A binder at this site on the polymerase beta nucleotidyltransferase domain-containing protein from Bacillota faced a mixed chemical surface. Nonpolar side chains on helices and strands lay among acidic and basic ones, and covering such a surface means displacing water from charged groups as well as greasy ones. The binders compared here were nanobodies, and both chains are numbered sequentially, without an antibody scheme. All structures and binding outcomes were predicted by computer, not measured.

Target sequence: MDQVLMQIKEIAARYPLDKIILFGSRARGDYQETSDYDLAVFGEDISVGRKSQFALEVEEIRTLHKIDIIWVDDRVNEKLKANITREGVVIYESVRPKA

Starting nanobody: EVQLVESGGGLVQPGGSLRLSCAASGRISRIFIMAWYRQAPGKGRELVAGIDVAGDTDYADSVKGRFTISRDNAKNTLYLQMNSLRPEDTAVYYCVANRFGTITDPPFPGNGSMYWGQGTLVTVSS

This is the structural model for those sequences.
């Protein structure tokens, strides 16, 4: 069980995020000791302050690895969104409240 | 690599004003959020204000109406105008930037998405 991913999921549950996809680092079996965690975070209408606070909590996770966050919204091009969705692993997905 | 350098801190009396500046340099393309955090002695770091590339802002409740965050994209400089300062605003203020990768500029090897300046001290005391 990956302790970094567990902590990311615990943090994410306290934020109005839609989902987080782990991606990046080309080879999934080719981890180097310096390999980063690459996170694509999806959500609409997340305030600037909430995004910054999420990033701060993630940065404070005690680990030797760097954790990169990409906020995926309308300003991210569609090719990047498609690559992240195709290549990545969903590590967090929220259940939206029913209307 | 993104470098952030804060300036404008100092000693000011209650009710006074200060304007903090933060110059961003290095690989500054695709910075999507800049923010000010502060840390008072013996306390954790807290968000003061944030601004995104669209100009949307957010403020901590404790500073709302007194502080104004702004960004000069041409100068790659972040500002915090602090008015009506109170002793509880005493802290080291940090400039923060969040950057993301693209297909042509993938996530930085050995680099997190969050960058910190070294901080500037603001002391509000008579």
């Amino acid at each position: 069980m990956d302790q970094v991913l567990m902590q990311i999921k615990e943090i994410a549950a306290r934020y109005p995020l839609d989902k987080i996809i782990l991606f990046g680092s080309r080879a999934r079996g080719d981890y180097q000791e310096t390999s980063d965690y690459d996170l694509a975070v999806f959500g609409e209408d997340i305030s600037v302050g909430r995004k910054s606070q999420f990033a701060l909590e993630v940065e404070e996770i005690r680990t030797l690895h760097k954790i990169d966050i990409i906020w995926v919204d309308d300003r991210v091009n569609e090719k990047l969104k498609a690559n992240i969705t195709r290549e990545g692993v969903v590590i967090y997905e929220s259940v939206r409240p029913k209307a | 690599e993104v470098q952030l350098v804060e300036s404008g801190g100092g000693l000011v009396q209650p009710g006074g004003s200060l304007r903090l500046s933060c110059a961003a340099s290095g690989r500054i393309s695709r910075i999507f959020i800049m923010a000010w955090y502060r840390q008072a002695p013996g306390k954790g770091r807290e968000l003061v204000a944030g601004i995104d590339v669209a100009g949307d802002t957010d403020y901590a409740d404790s500073v709302k109406g007194r502080f104004t965050i702004s960004r000069d994209n041409a100068k790659n400089t972040l500002y915090l105008q602090m008015n009506s300062l109170r002793p509880e605003d005493t802290a080291v203020y940090y400039c923060v930037a969040n950057r993301f990768g693209t297909i042509t500029d993938p996530p930085f090897p050995g680099n997190g998405s969050m960058y910190w300046g070294q901080g500037t001290l603001v002391t509000v005391s008579s």

Each mutant was compared with the parent, meaning the best design up to that point.

The first mutant changed T to V at position 102, in CDR3. The starting nanobody could not be placed reliably on the target, so the threonine had no assignable contacts. The substitution was predicted to weaken binding and was dropped. Valine replaced a hydroxyl with a methyl group, but the mutant's placement was also uncertain, leaving no structural explanation.

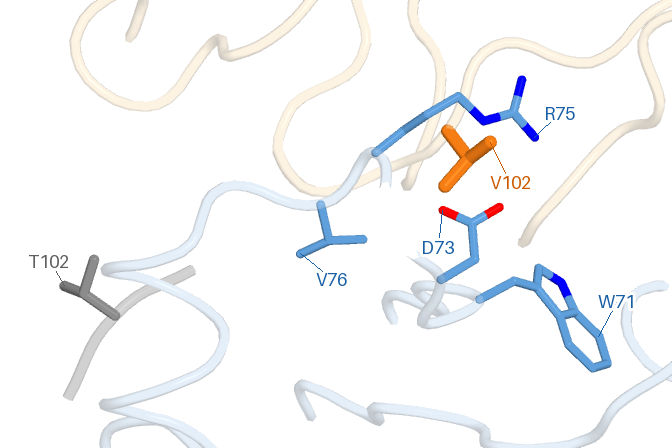
T to V at position 102, with the old binder overlaid on the new pose, the old side chain gray, the new one orange, and target W71, D73, R75 and V76 blue. In every panel, a dashed line is a polar contact in that particular model; the description keeps to bonds found in a majority of the models.

Also in CDR3, N to I at position 98 replaced a polar residue whose partners were likewise unknown. This was expected to enhance affinity greatly, and the mutant became the parent. The complex now had a well-defined arrangement, with I98 resting against S52 on a target helix. A branched hydrocarbon probably tolerated burial there better than an amide, which needs hydrogen-bond partners once it leaves water.

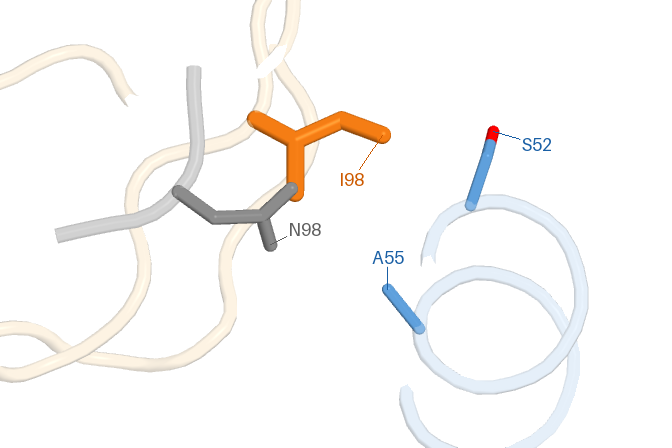
N to I at position 98, with target S52 and A55.

The next substitution, I to W at position 98, put an aromatic side chain in place of the one touching target S52. Predicted binding weakened sharply, so isoleucine stayed. The nanobody no longer settled into a dependable orientation. Together with the asparagine result, this suggested that the position favored nonpolar character but had too little room for an indole ring.

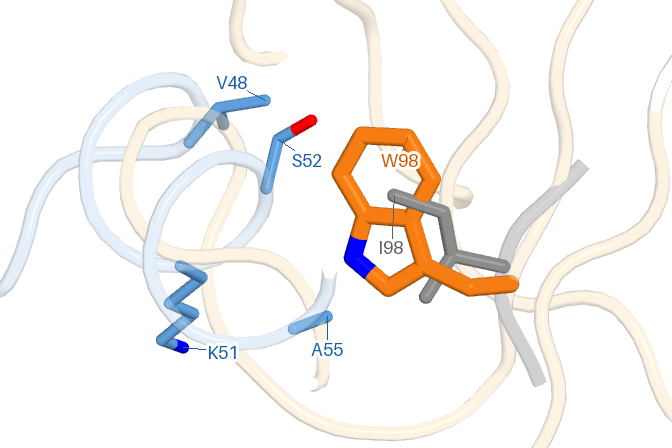
I to W at position 98, overlaid on the parent's pose, with target V48, K51, S52 and A55.

Farther along CDR3, G to S at position 110 altered a residue that only grazed target D68. Expected affinity was essentially unchanged, and the parent was retained. The backbone of S110 formed a hydrogen bond to target K66, which may have done little more than repay the cost of removing water from both groups.

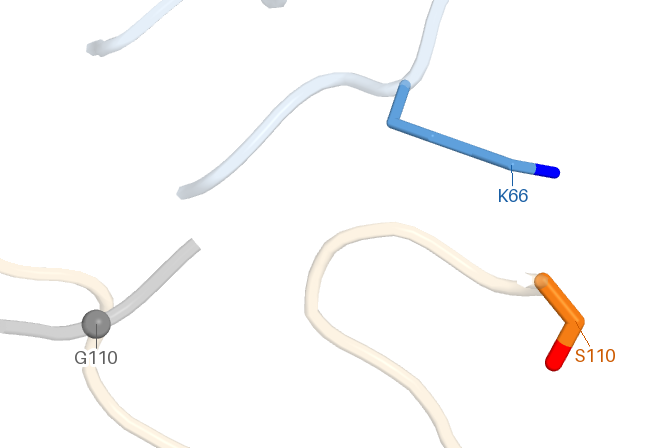
G to S at position 110, with the old binder overlaid on the new pose near target K66.

In CDR2, D to V at position 52 replaced an aspartate that lay against target V48. The substitution was predicted to weaken binding severely and was not kept. No trustworthy binding arrangement emerged. Although valine might seem a natural partner for another valine, the aspartate's shape or polarity may have supported the CDR2 conformation.

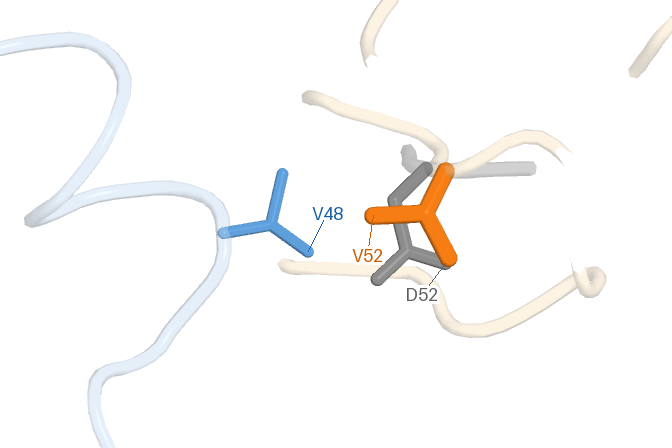
D to V at position 52, with target V48.

Nearby in CDR2, G to L at position 50 added a side chain where glycine had made only glancing contact with target V48. A large reduction in affinity was expected, and glycine remained. The mutant could not be positioned with confidence, possibly because leucine filled space needed for the target helix to approach.

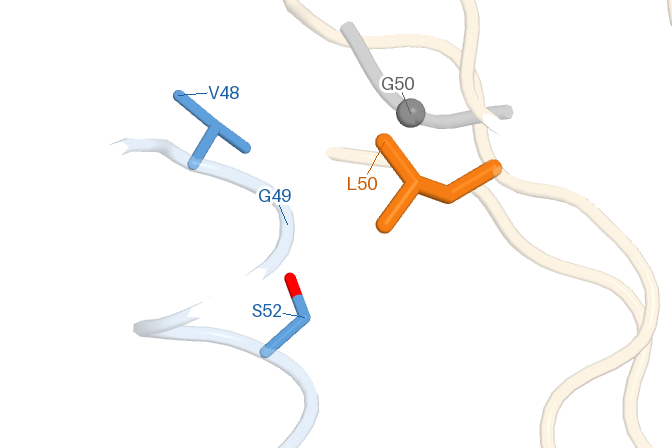
G to L at position 50, with target V48, G49 and S52.

Another CDR3 mutant changed G to S at position 112, where glycine lightly brushed target strand residues I67, D68 and I69. It was predicted to strengthen binding and became the parent, carrying I98 with it. S112 fitted against target D68 and hydrogen-bonded to it through the binder backbone, while its hydroxyl bonded to the backbone of target I69. Serine appeared small enough to sit beside the strand while satisfying an exposed polar group.

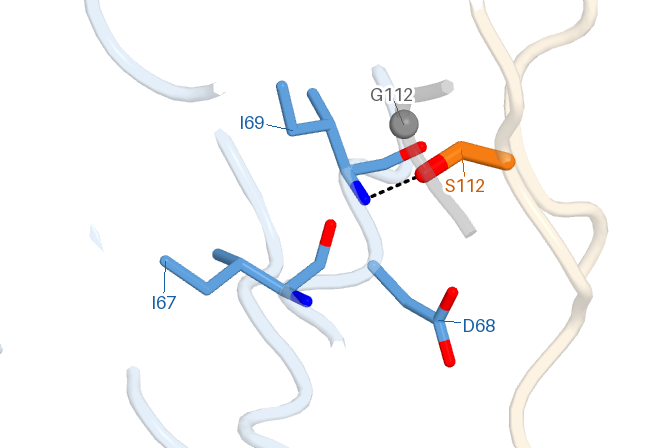
G to S at position 112, with target I67, D68 and I69.

S to R at position 112 then exchanged that serine, with its bonds to target D68 and I69, for a long cationic residue. The change was expected to reduce affinity and was set aside. Arginine made only a faint contact with target E59, and binder F100 lost its packing against target A55. The longer side chain apparently could not use the serine's niche, despite the acidic residues nearby.

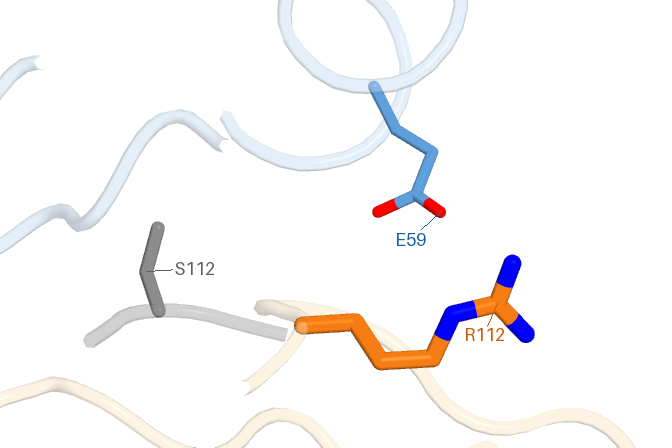
S to R at position 112, with the old binder overlaid on the new pose near target E59.

The same strand-bound serine was replaced in S to Y at position 112. Binding was predicted to be much weaker, so S112 was kept. Tyrosine preserved the backbone hydrogen bond to target D68 but lost the packing there and the bond to target I69, probably because its hydroxyl sat too far from the main chain. The contacts did not explain why it fared worse than arginine.

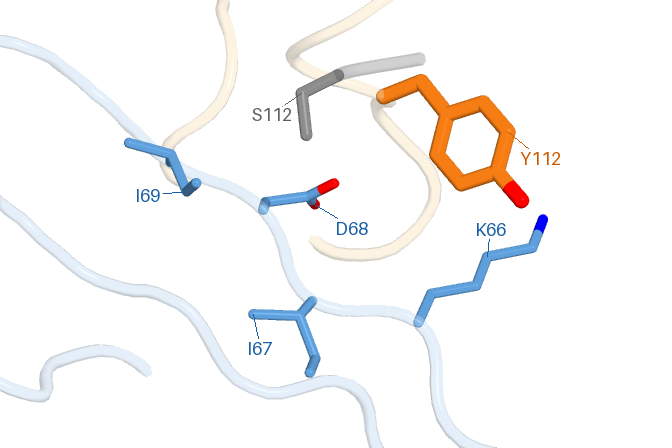
S to Y at position 112, with target K66, I67, D68 and I69.

Back in CDR2, I to Y at position 51 changed a residue at the edge of contact with target V48. Expected affinity fell, and the parent stood. Tyrosine touched V48 just as marginally, so the interface offered no clear cause. The ring may have disturbed the nanobody's own packing.

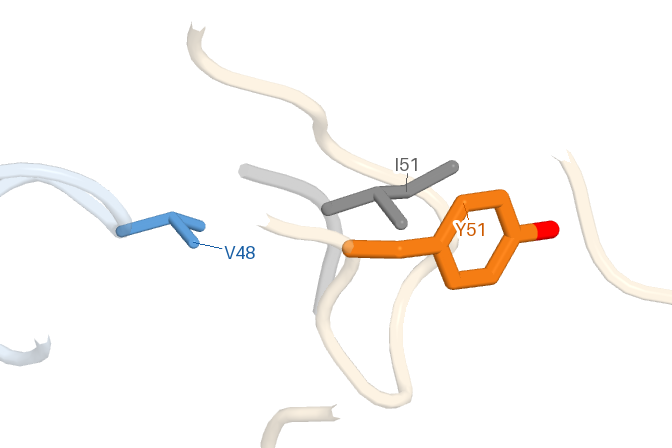
I to Y at position 51, with target V48.

D to V at position 52 was then made in the parent containing S112, where the aspartate still leaned on target V48. This was expected to reduce affinity greatly, and D52 was retained. As before, the mutant lacked a reliable placement, suggesting that the added strand bonds in CDR3 could not compensate for this change in CDR2.

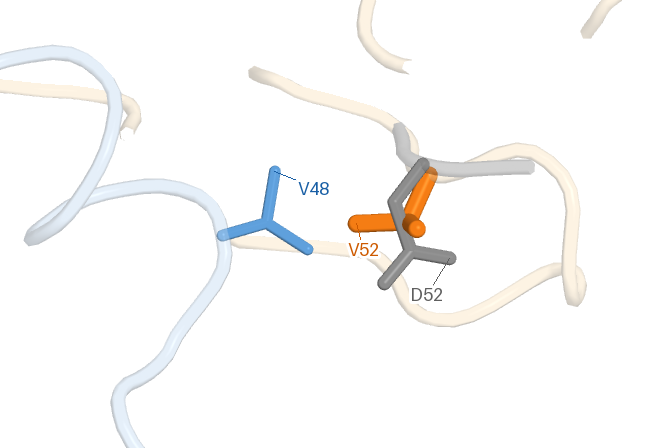
D to V at position 52, overlaid on the parent's pose, with target V48.

In CDR1, F to D at position 32 replaced an aromatic residue that had no consistent contact with the target. Stronger binding was predicted, and this mutant became the parent. D32 had no consistent partner either, but contacts appeared elsewhere. Binder I98 reached target A55, and both binder S113 and the backbone of S112 hydrogen-bonded to target K66. The effect was presumably indirect, perhaps a change in how CDR3 settled, and the contacts did not reveal its route.

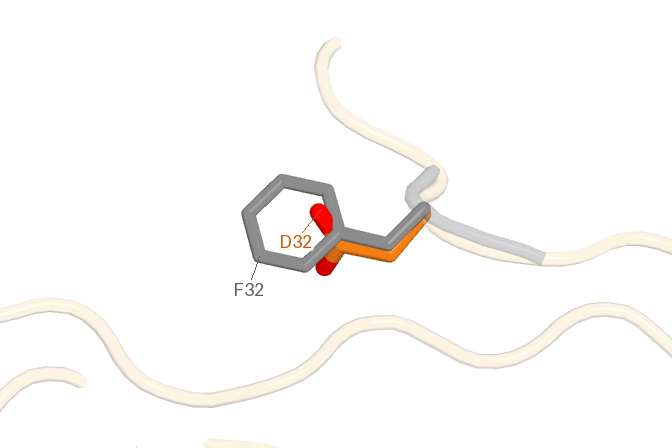
F to D at position 32, with no target residue near enough to show.

F to L at position 100 altered a CDR3 residue whose ring lay against target K51 and A55 on the helix and I69 and W71 on the strand. The substitution was predicted to weaken binding substantially and was discarded. Leucine kept only W71. Packing was also lost between binder I98 and target A55, binder I103 and target F23, and binder P109 and target D38. Hydrophobicity alone seemed insufficient without the ring's breadth.

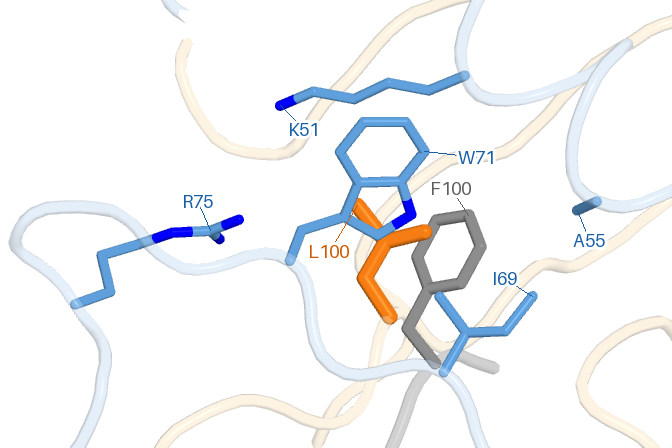
F to L at position 100, with target K51, A55, I69, W71 and R75.

Next door, G to A at position 101 added a methyl group to a residue whose backbone hydrogen-bonded to that of target I69. Predicted binding stayed about level, and glycine was carried forward. Alanine maintained the bond and gained contact with target I70, while binder S113 lost its bond to target K66. The gain and loss may have cancelled.

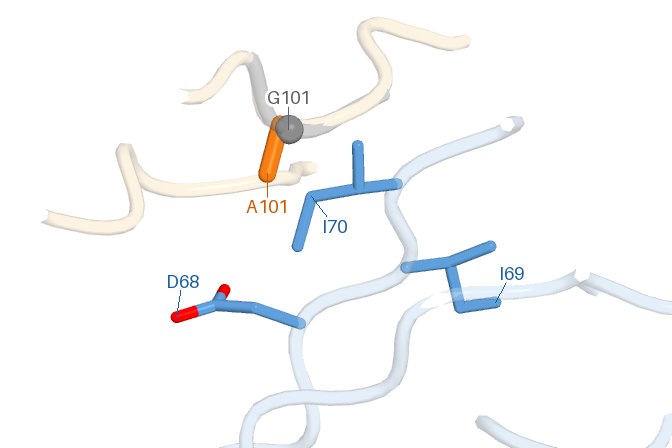
G to A at position 101, with target D68, I69 and I70.

With F to Q at position 100, a flexible amide replaced the ring spanning target K51, A55, I69 and W71. Affinity was expected to drop steeply, leaving the parent in place. Glutamine lay against target I70 and bonded to the backbone of W71, and binder D32 gained a salt bridge with target R75. However, binder I103 lost contact with target I84, as did binder P109 with target F23 and D38. The new polar interactions apparently could not replace the lost packing.

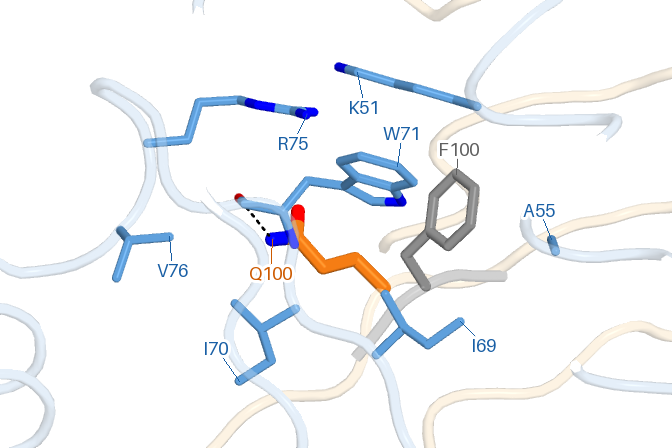
F to Q at position 100, with target K51, A55, I69, I70, W71, R75 and V76.

F to A at position 100 cut the same side chain, lodged between target helix and strand, down to a methyl group. This was predicted to weaken binding greatly, and phenylalanine stayed. Alanine touched only target W71, and the nanobody shifted. Binder L47, P107 and S113 gained contacts with target S52, I70 and D68, respectively, but hydrogen bonds were lost from binder Y37 to target S52 and Q53 and from binder G101 to target I69. The ring therefore seemed to help hold the wider interface in register.

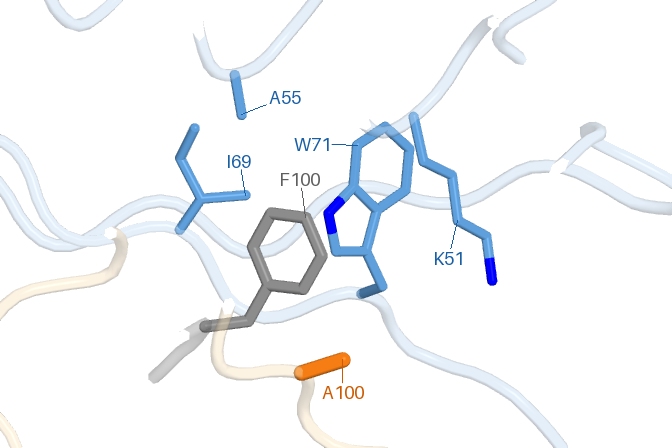
F to A at position 100, with target K51, A55, I69 and W71.

The best design overall combined N to I at position 98, G to S at position 112 and F to D at position 32. It had a confidently modelled interface and was predicted to bind far more strongly than the starting nanobody.

Final nanobody: EVQLVESGGGLVQPGGSLRLSCAASGRISRIDIMAWYRQAPGKGRELVAGIDVAGDTDYADSVKGRFTISRDNAKNTLYLQMNSLRPEDTAVYYCVAIRFGTITDPPFPGNSSMYWGQGTLVTVSS

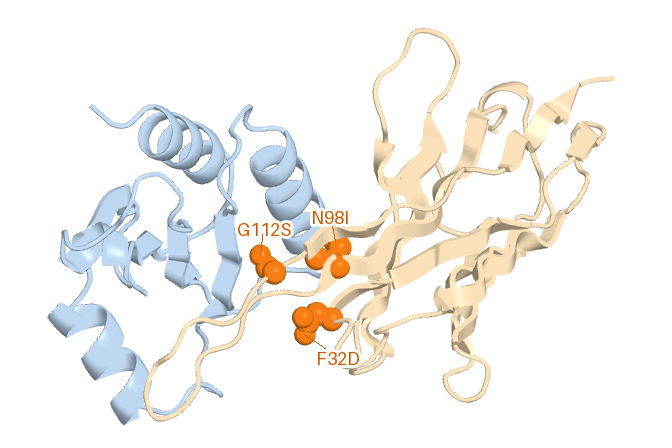
The whole final complex, with the target pale blue, the binder pale orange and the side chains that differ from the start shown as orange spheres.

For this target, the predictions favored closely fitted nonpolar side chains beside hydrogen bonds to a strand. Binder position 100 did best with phenylalanine bridging the target helix and strand, and position 98 with a medium-sized hydrophobe, isoleucine, against target S52 and A55. Along target K66 to I69, the preferred arrangement used a small hydroxyl-bearing residue at binder position 112 and a backbone bond from glycine or alanine at 101. Near target V48, binder G50, I51 and D52 each outranked the alternative tried, while aspartate was preferred to phenylalanine at position 32, outside the direct interface.

Other modelled contacts were never tested by substitution. Binder I103 covered target F23, L80 and I84, and binder M114 and W116 flanked target L56. Among the polar contacts, binder Y37 bonded to target S52 and Q53, binder D58 bonded to target S47, and binder R45 paired with target E60.

The predictions disfavored bulky residues at binder positions 50, 98 and 112, tyrosine at 51, valine at 52, and smaller or polar replacements for the ring at 100. New hydrogen bonds or salt bridges were not favored when they came at the expense of the central packing.